# Editing a nanobody against a Bradyrhizobium transposase

Target, a Bradyrhizobium transposase (possibly one domain of it): MTSRADKLGRIVSLVKLQLRLSEWQLAHLRQQEQTLQDEQAWLVGALNEGKPPVGSSSESIARRLTKTSVGARAVQERASRQLDQVRSENRRVKQLEEVAKAALADKRRDAEKRSLEEMTGIHPAVRDWTPRPASRNKT

Starting nanobody, numbered sequentially rather than by an antibody scheme: EVKLVESGGGLVQPGGSLRLSCAASGSITRFLLMGWYRQTPGKQRDLVADITIDGITKYGDSVKGRFTISRDNTKNTVYLQMNSLKPEDTAVYYCYGITSSRIVYWGQGTQVTVSS

In silico complex, binder last:
């Protein structure tokens, strides 16, 4: 007998946790991307100056630059897809929060209506207030 | 199978402190994220705090600066230090963990009551 508001509240909590994990994964990918971009910039600088580090050749630096550039593009593509997922999940969370807020408000109003009905039904036989409106039509 | 077991709840005066613990038992499962939500009657669950497996924390706005979350990955255990407690912190506190398979586990909840 779980209410609709209770079910929606549990679903909202679940999708928020999924979003939190997706946000953490995005932050991890962005850090990887930045690291590879920094290495790429350093390697380009080493080639342009013609002064490779001790123990390195221009050919080995160029080979490493190619590998780093391929890796950077791959991480960048993953980060772009992960960002789209985060945005999509965030929109779903906001939509579900609005639906859950409405369901909770409905539950609160229903509880208030029942409480008021119980008070009027409990009153002793004082007939100053009676619900008049339903005619006693038979059909 | 995997069961999250909370401890450390109870009754405390305003301004007091409590420390909650939540340990995973039953199997060896790695949680990428562990933390707490809390719920007062008639309200939605609110994030209290969580912490990733690599130590990155997030806190709810109402608890920042008063609560500190930490975890011990070797014990699959998360801890919540709650200082400067207010009556508004009164709630059922639910532990949770989420795995790499994106499966979410919830504890049964522990009551925290802050009252004179």
């Amino acid at each position: 007998m779980t209410s609709r508001a209770d079910k929606l509240g549990r679903i909202v909590s679940l999708v928020k946790l999924q979003l939190r994990l997706s946000e953490w994964q995005l932050a991890h990918l962005r850090q990887q991307e930045q690291t590879l971009q920094d290495e790429q910039a350093w390697l380009v600088g080493a080639l342009n100056e013609g002064k490779p580090p001790v123990g390195s050749s221009s050919e080995s630096i160029a080979r490493r630059l190619t590998k780093t550039s391929v890796g950077a593009r791959a991480v960048q593509e993953r980060a772009s897809r992960q960002l789209d997922q985060v945005r999509s999940e965030n929109r779903r969370v906001k939509q579900l929060e609005e639906v859950a807020k409405a369901a909770l408000a409905d539950k609160r109003r229903d509880a208030e209506k029942r409480s008021l009905e119980e008070m009027t039904g409990i009153h002793p036989a004082v007939r100053d207030w009676t619900p008049r409106p339903a005619s006693r039509n038979k059909t | 199978e995997v069961k999250l077991v909370e401890s450390g709840g109870g009754l405390v005066q305003p301004g007091g402190s409590l420390r909650l613990s939540c340990a995973a038992s039953g199997s060896i499962t790695r949680f990428l994220l562990m933390g707490w939500y809390r719920q007062t009657p008639g309200k939605q669950r609110d994030l209290v705090a969580d912490i990733t497996i690599d130590g990155i924390t997030k806190y709810g706005d109402s608890v920042k600066g008063r609560f500190t979350i930490s975890r011990d990955n070797t014990k699959n255990t998360v801890y919540l230090q709650m200082n400067s407690l207010k009556p508004e912190d009164t709630a059922v506190y639910y532990c949770y963990g989420i795995t790499s398979s994106r499966i979410v586990y919830w504890g049964q909840g522990t009551q925290v009551t802050v009252s004179s």

All structures and binding effects described here were computed, not measured.

## 1. L32I and I98R

The binder's Leu32, in CDR1, lay against target Leu21 and Trp24, and its Ile98, in CDR3, also met Leu21. Due to L32I and I98R, the predicted interaction was severely undermined. No reliable binding pose emerged. Placing a charge against leucine may have been costly, though the changed branching at position 32 could also have mattered.

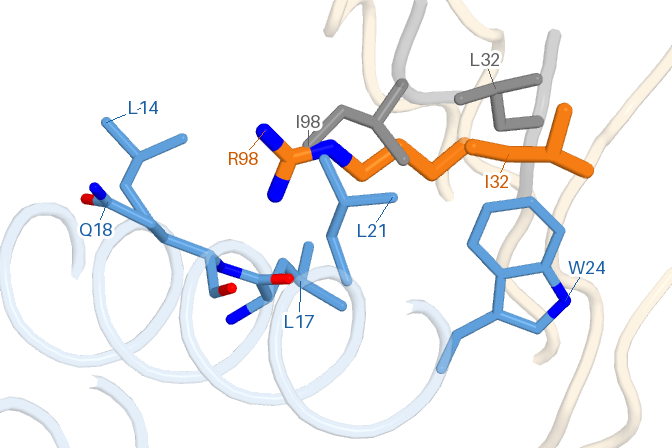
I98R and L32I near target Leu21 and Trp24, with old side chains gray, new ones orange and target residues blue. These views use one predicted model apiece and draw its polar contacts as dashes; the text follows the consensus of the predictions, so the two can differ.

## 2. I56P and T99D

The binder's Ile56, in CDR2, grazed target Arg20 and Trp24, while Thr99, in CDR3, brushed target Leu21. Judged against the parent (the best design so far), I56P with T99D conferred essentially no change in predicted binding. Pro56 still grazed Arg20, and Asp99 made no lasting contact. Elsewhere, binder Lys58 paired with target Glu23, and binder Ile98 reached target Leu17. Both edited positions were probably too peripheral to matter much.

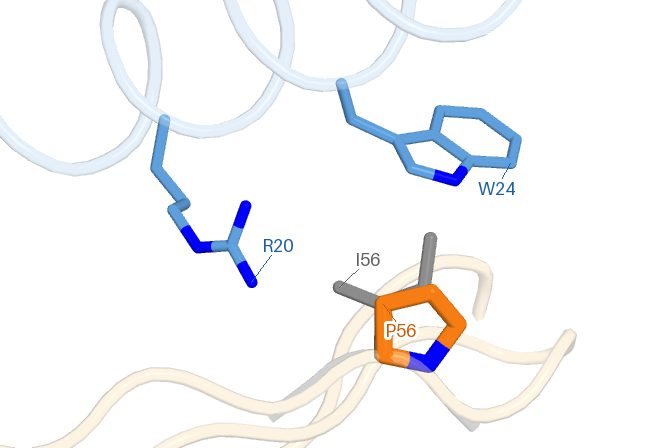
I56P beside target Arg20 and Trp24.

## 3. L32S and R102K

The binder's Leu32 covered target Leu21 and Trp24. Its Arg102, in CDR3, hydrogen-bonded to target Gln18, Ser22 and Gln25 and rested against Gln18 and Leu21. With L32S and R102K, the modelled complex seemed far more loosely bound, and its arrangement was uncertain. Lysine preserved the charge, whereas serine removed most of a hydrophobic side chain, making L32S the likelier cause.

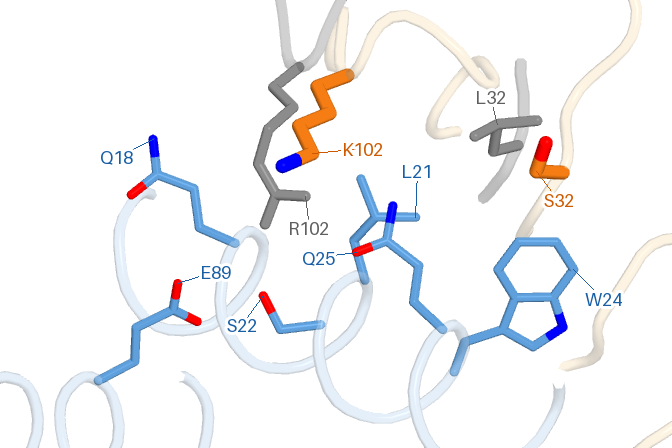
R102K and L32S near target Gln18, Leu21, Ser22 and Trp24.

## 4. T57L and Y96R

The binder's Thr57, in CDR2, only skimmed target Arg20, while Tyr96, at the base of CDR3, leaned on target Leu17. Of the two, the parent and the T57L/Y96R variant, the better predicted binder was the parent, by a wide margin. The variant could not be placed with confidence. Arginine plausibly made a poor partner for Leu17, although T57L may have contributed.

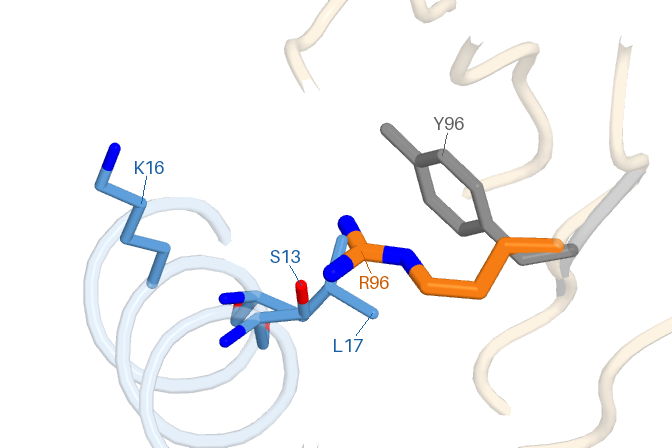
Y96R laid onto the parent's pose, near target Ser13, Lys16 and Leu17.

## 5. L32M and R102L

These edits returned to binder Leu32, on target Leu21 and Trp24, and binder Arg102, with its hydrogen bonds around target Gln18. Think of L32M with R102L as a major downgrade to predicted binding. No dependable pose was found. Leucine could not supply arginine's side-chain hydrogen bonds, and methionine may have fitted less snugly at position 32.

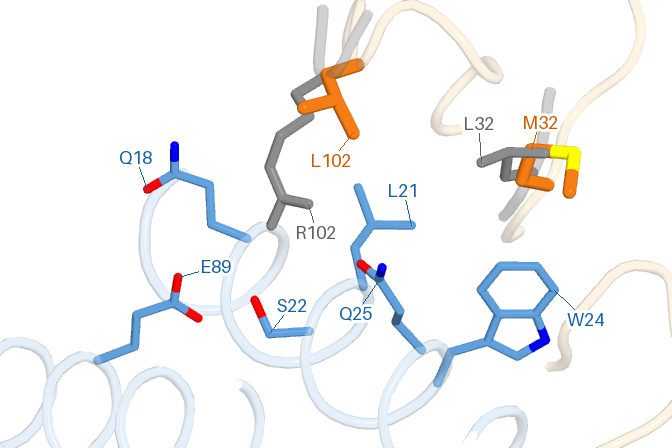
R102L and L32M near target Gln18, Leu21, Ser22 and Trp24.

## 6. D50Y and I98L

The binder's Asp50, in CDR2, formed a salt bridge with target Arg20, and Ile98 touched target Leu21. Due to D50Y and I98L, the modelled interaction was greatly weakened, leaving no trustworthy pose. Tyrosine removed Arg20's charge partner and added bulk. That seemed the more probable cause, but the subtler I98L was not tested separately.

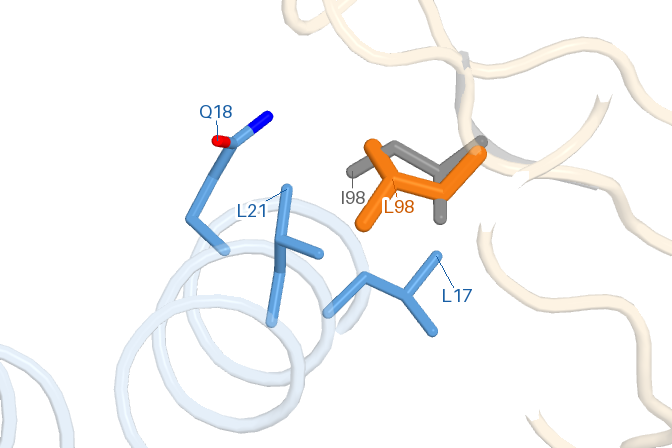
I98L laid onto the parent's pose, near target Leu17, Gln18 and Leu21.

## 7. L33P and K58R

The binder's Leu33, in CDR1, and Lys58, in CDR2, both lay against target Arg20. Judged against the parent, L33P with K58R conferred diminished predicted binding. The pose was again uncertain. Proline restricts the backbone and lacks an amide hydrogen, so it may have distorted the end of CDR1.

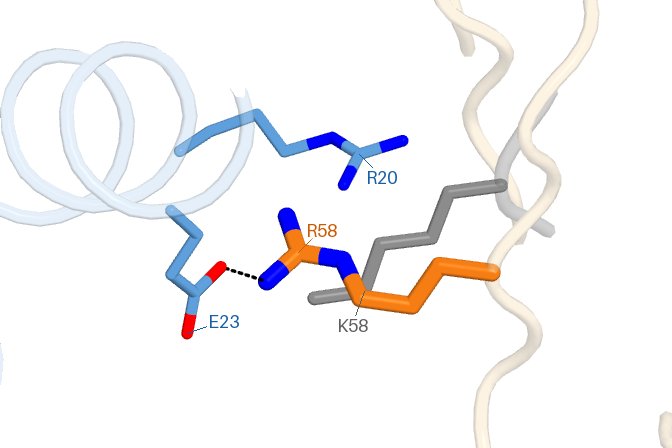
K58R beside target Arg20 and Glu23.

## 8. K58R and Y96F

The binder's Lys58 met target Arg20, and its Tyr96 met target Leu17. With K58R and Y96F, the modelled complex seemed more tightly bound, and this variant became the parent.

Arg58 lay against Arg20, despite their like charges, and formed a salt bridge with target Glu23. Phe96 kept the Leu17 contact, perhaps suiting it better without a hydroxyl. Binder Arg102 gained a salt bridge with target Glu89 but lost one hydrogen bond to target Gln18 and its contact with Leu21. Binder Leu33 eased away from Arg20, and binder Arg45 approached target Arg10, another like charge. Neither edit could be credited alone, but the result pointed to proline as the problem in variant 7.

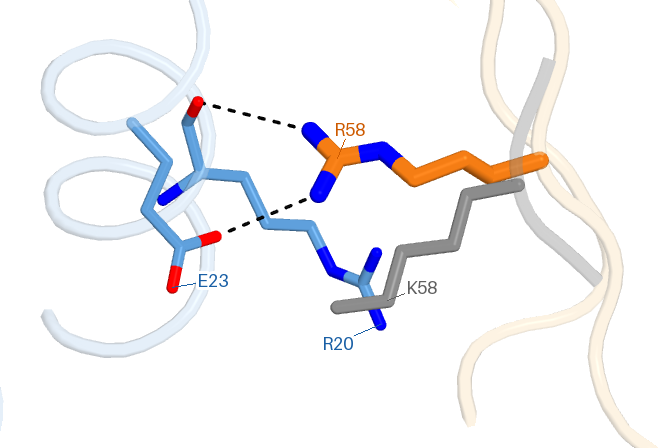
K58R with target Arg20 and Glu23.

## 9. L33K and R58K

The binder's Leu33 now only grazed target Leu17 and Arg20, while Arg58 contacted Arg20 and paired with target Glu23. Of the parent and the L33K/R58K variant, the parent was predicted to bind far better. The variant had no convincing pose. The starting design had accommodated Lys58, so suspicion fell on Lys33, a new positive charge between a leucine and an arginine.

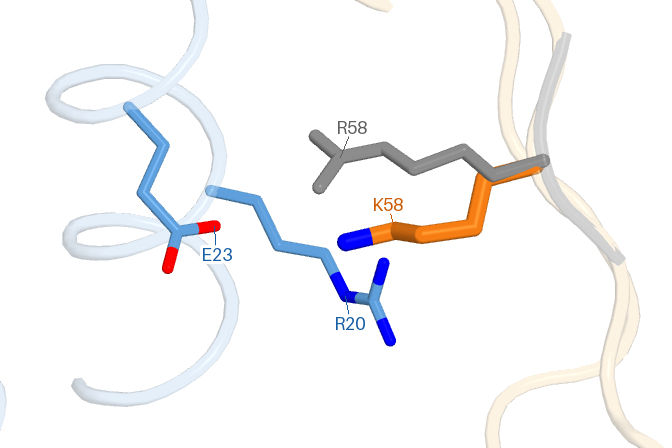
R58K laid onto the parent's pose, near target Arg20 and Glu23.

## 10. F96L and R102S

The binder's Phe96 rested on target Leu17, and Arg102 engaged target Gln18, Ser22 and Glu89. Think of F96L with R102S as a steep downgrade to predicted binding. No reliable pose remained. Serine lacked the reach and charge to pair with Glu89, and leucine offered less surface than an aromatic ring; either loss might have been responsible.

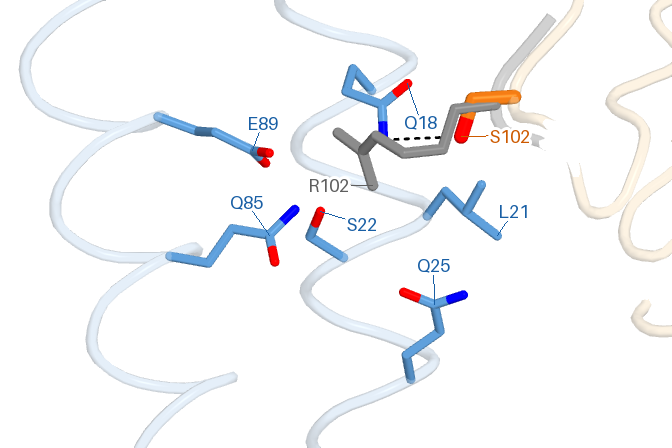
R102S near target Gln18, Ser22 and Glu89.

## 11. I98M and V104L

In CDR3, the binder's Ile98 touched target Leu21, and Val104 touched target Leu14. Due to I98M and V104L, the predicted interaction was reinforced. This variant became the parent, retaining K58R and Y96F.

Met98 spanned target Leu17, Gln18 and Leu21, while Leu104 covered Leu14 and Leu17. Together, the longer side chains probably filled the space along this leucine-rich helix more completely. Binder Leu33 settled onto target Leu17 and Arg20, and binder Ile56 gained a backbone hydrogen bond with Arg20. Binder Trp106 lost its Leu17 contact, and Arg58 no longer paired with target Glu23.

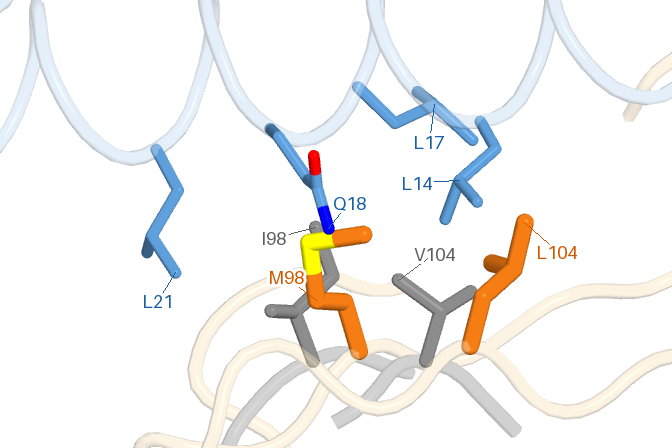
I98M and V104L near target Leu14, Leu17, Gln18 and Leu21.

## 12. R30N and R102K

The binder's Arg30, in CDR1, had no lasting target contact, while Arg102 engaged target Gln18, Ser22 and Glu89. Judged against the parent, R30N with R102K left predicted binding about the same. Asn30 also stayed clear of the target. Lys102 kept arginine's contacts and added target Leu21, suggesting that either long, positive side chain served. This strengthened the case against L32S in variant 3.

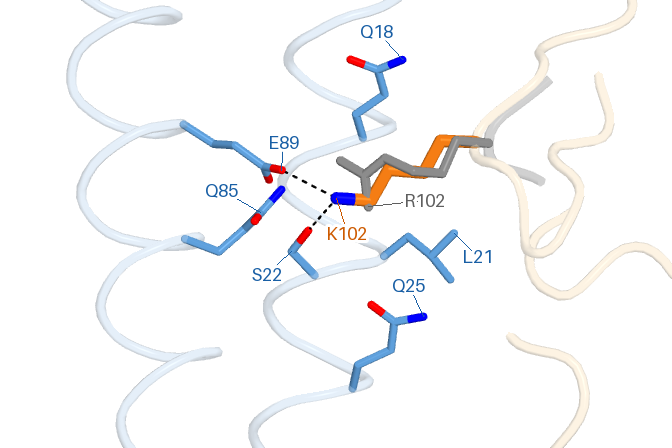
R102K near target Gln18, Leu21, Ser22 and Glu89.

## 13. R58Y and L104I

The binder's Arg58 lay against target Arg20, and Leu104 against target Leu14 and Leu17. With R58Y and L104I, the modelled complex seemed much more loosely bound. Tyr58 only skimmed Arg20, while Ile104 kept both leucine contacts. Binder Leu33 lost target Leu17, and binder Arg102 gained target Leu21 and Gln25. Poorer packing around Arg20 or isoleucine's different shape may have hurt, but the contacts did not explain so large a drop.

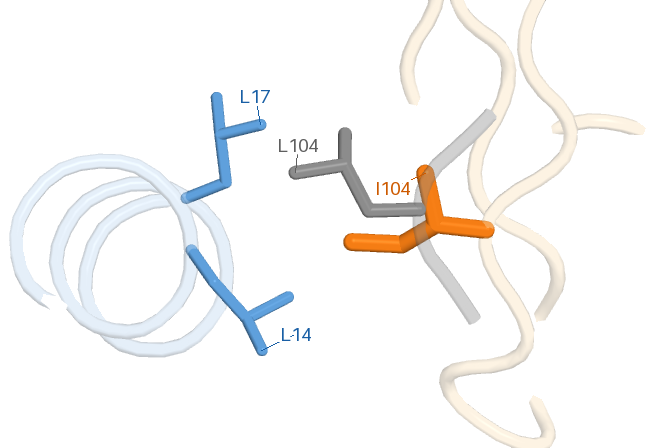
L104I beside target Leu14 and Leu17.

## 14. I56N and R102K

The binder's Ile56 had a backbone hydrogen bond with target Arg20, and Arg102 met target Gln18, Ser22 and Glu89. Between the parent and the I56N/R102K variant, neither was clearly the better predicted binder. Asn56 kept the backbone bond and added another to Arg20, Lys102 behaved as before, and binder Arg45 moved away from target Arg10. The extra hydrogen bond may simply have replaced one with water.

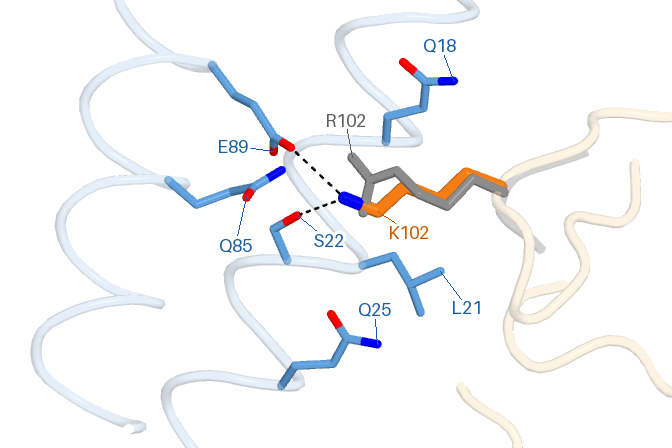
R102K with target Gln18, Ser22 and Glu89.

## 15. I53T and R102K

The binder's Ile53, in CDR2, lay on target Trp24, while Arg102 held target Gln18, Ser22 and Glu89. Think of I53T with R102K as roughly neutral for predicted binding. Thr53 only brushed Trp24, and Lys102 again preserved arginine's contacts. Binder Leu32, Thr52 and Asp54 still surrounded the tryptophan, which probably made Ile53 dispensable.

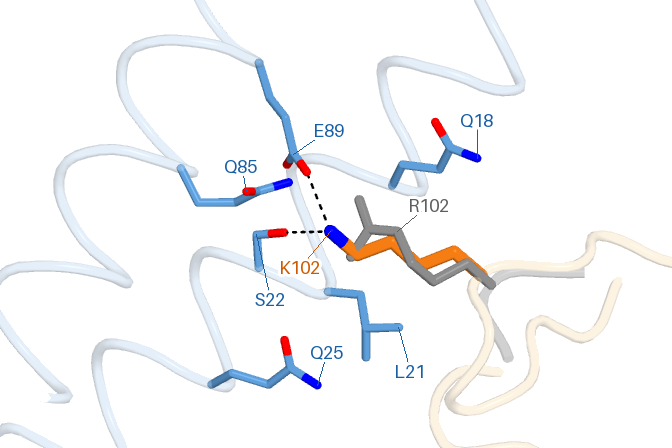
R102K beside target Gln18, Leu21, Ser22 and Glu89.

## 16. I53T and I56N

The binder's Ile53 touched target Trp24, and Ile56 had its backbone hydrogen bond with target Arg20. Under I53T and I56N, the predicted interaction was essentially undisturbed. Thr53 made only light contact with Trp24, while Asn56 hydrogen-bonded to Arg20 and also reached Trp24. Both positions appeared to tolerate polar side chains without benefiting from them.

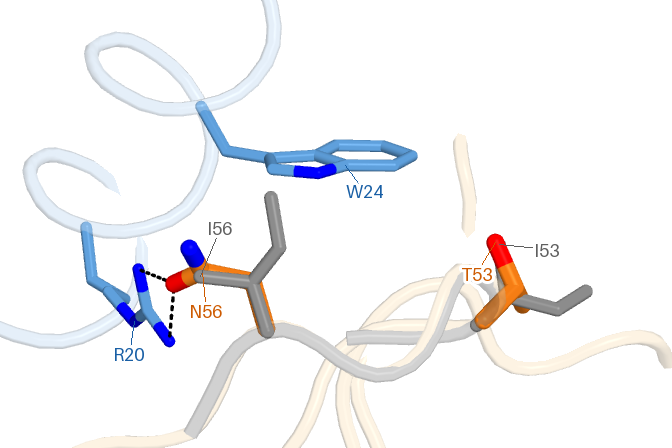
I56N and I53T near target Arg20 and Trp24.

## The resulting design

The best design was variant 11, carrying K58R, Y96F, I98M and V104L: EVKLVESGGGLVQPGGSLRLSCAASGSITRFLLMGWYRQTPGKQRDLVADITIDGITRYGDSVKGRFTISRDNTKNTVYLQMNSLKPEDTAVYYCFGMTSSRILYWGQGTQVTVSS

It was predicted to bind far better than the starting nanobody, with moderate confidence in the modelled interface.

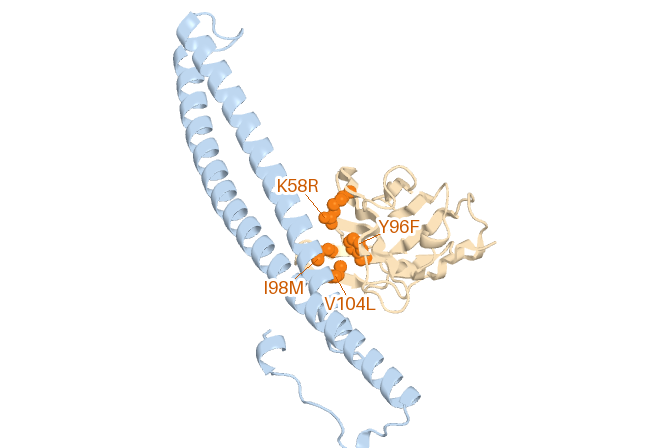
The final complex, with the target pale blue, the binder pale orange and side chains that differ from the start as orange spheres.

## What this target wants from a binder

The predictions favored hydrophobic coverage of the target's helical Leu14, Leu17 and Leu21, supplied by binder Phe96, Met98 and Leu104, with Leu33 and framework Tyr37 alongside. Binder Leu32 linked that patch to target Trp24, which binder Thr52 and Asp54 also contacted.

Around this core, they favored an acidic Asp50 opposite target Arg20, Arg58 lying alongside it, and arginine or lysine at binder position 102 to reach target Gln18, Ser22 and Glu89. Binder positions 30, 53, 56 and 99 tolerated the substitutions tried.

They disfavored variants with positive charges at binder positions 33, 96 or 98, proline at 33, tyrosine at 50 or 58, or a shorter, uncharged residue at 102. Every variant that replaced Leu32 also fared poorly, as did those carrying F96L, I98L or L104I, so hydrophobicity alone was no guarantee. Because all edits came in pairs, these preferences remained inferences about the individual positions.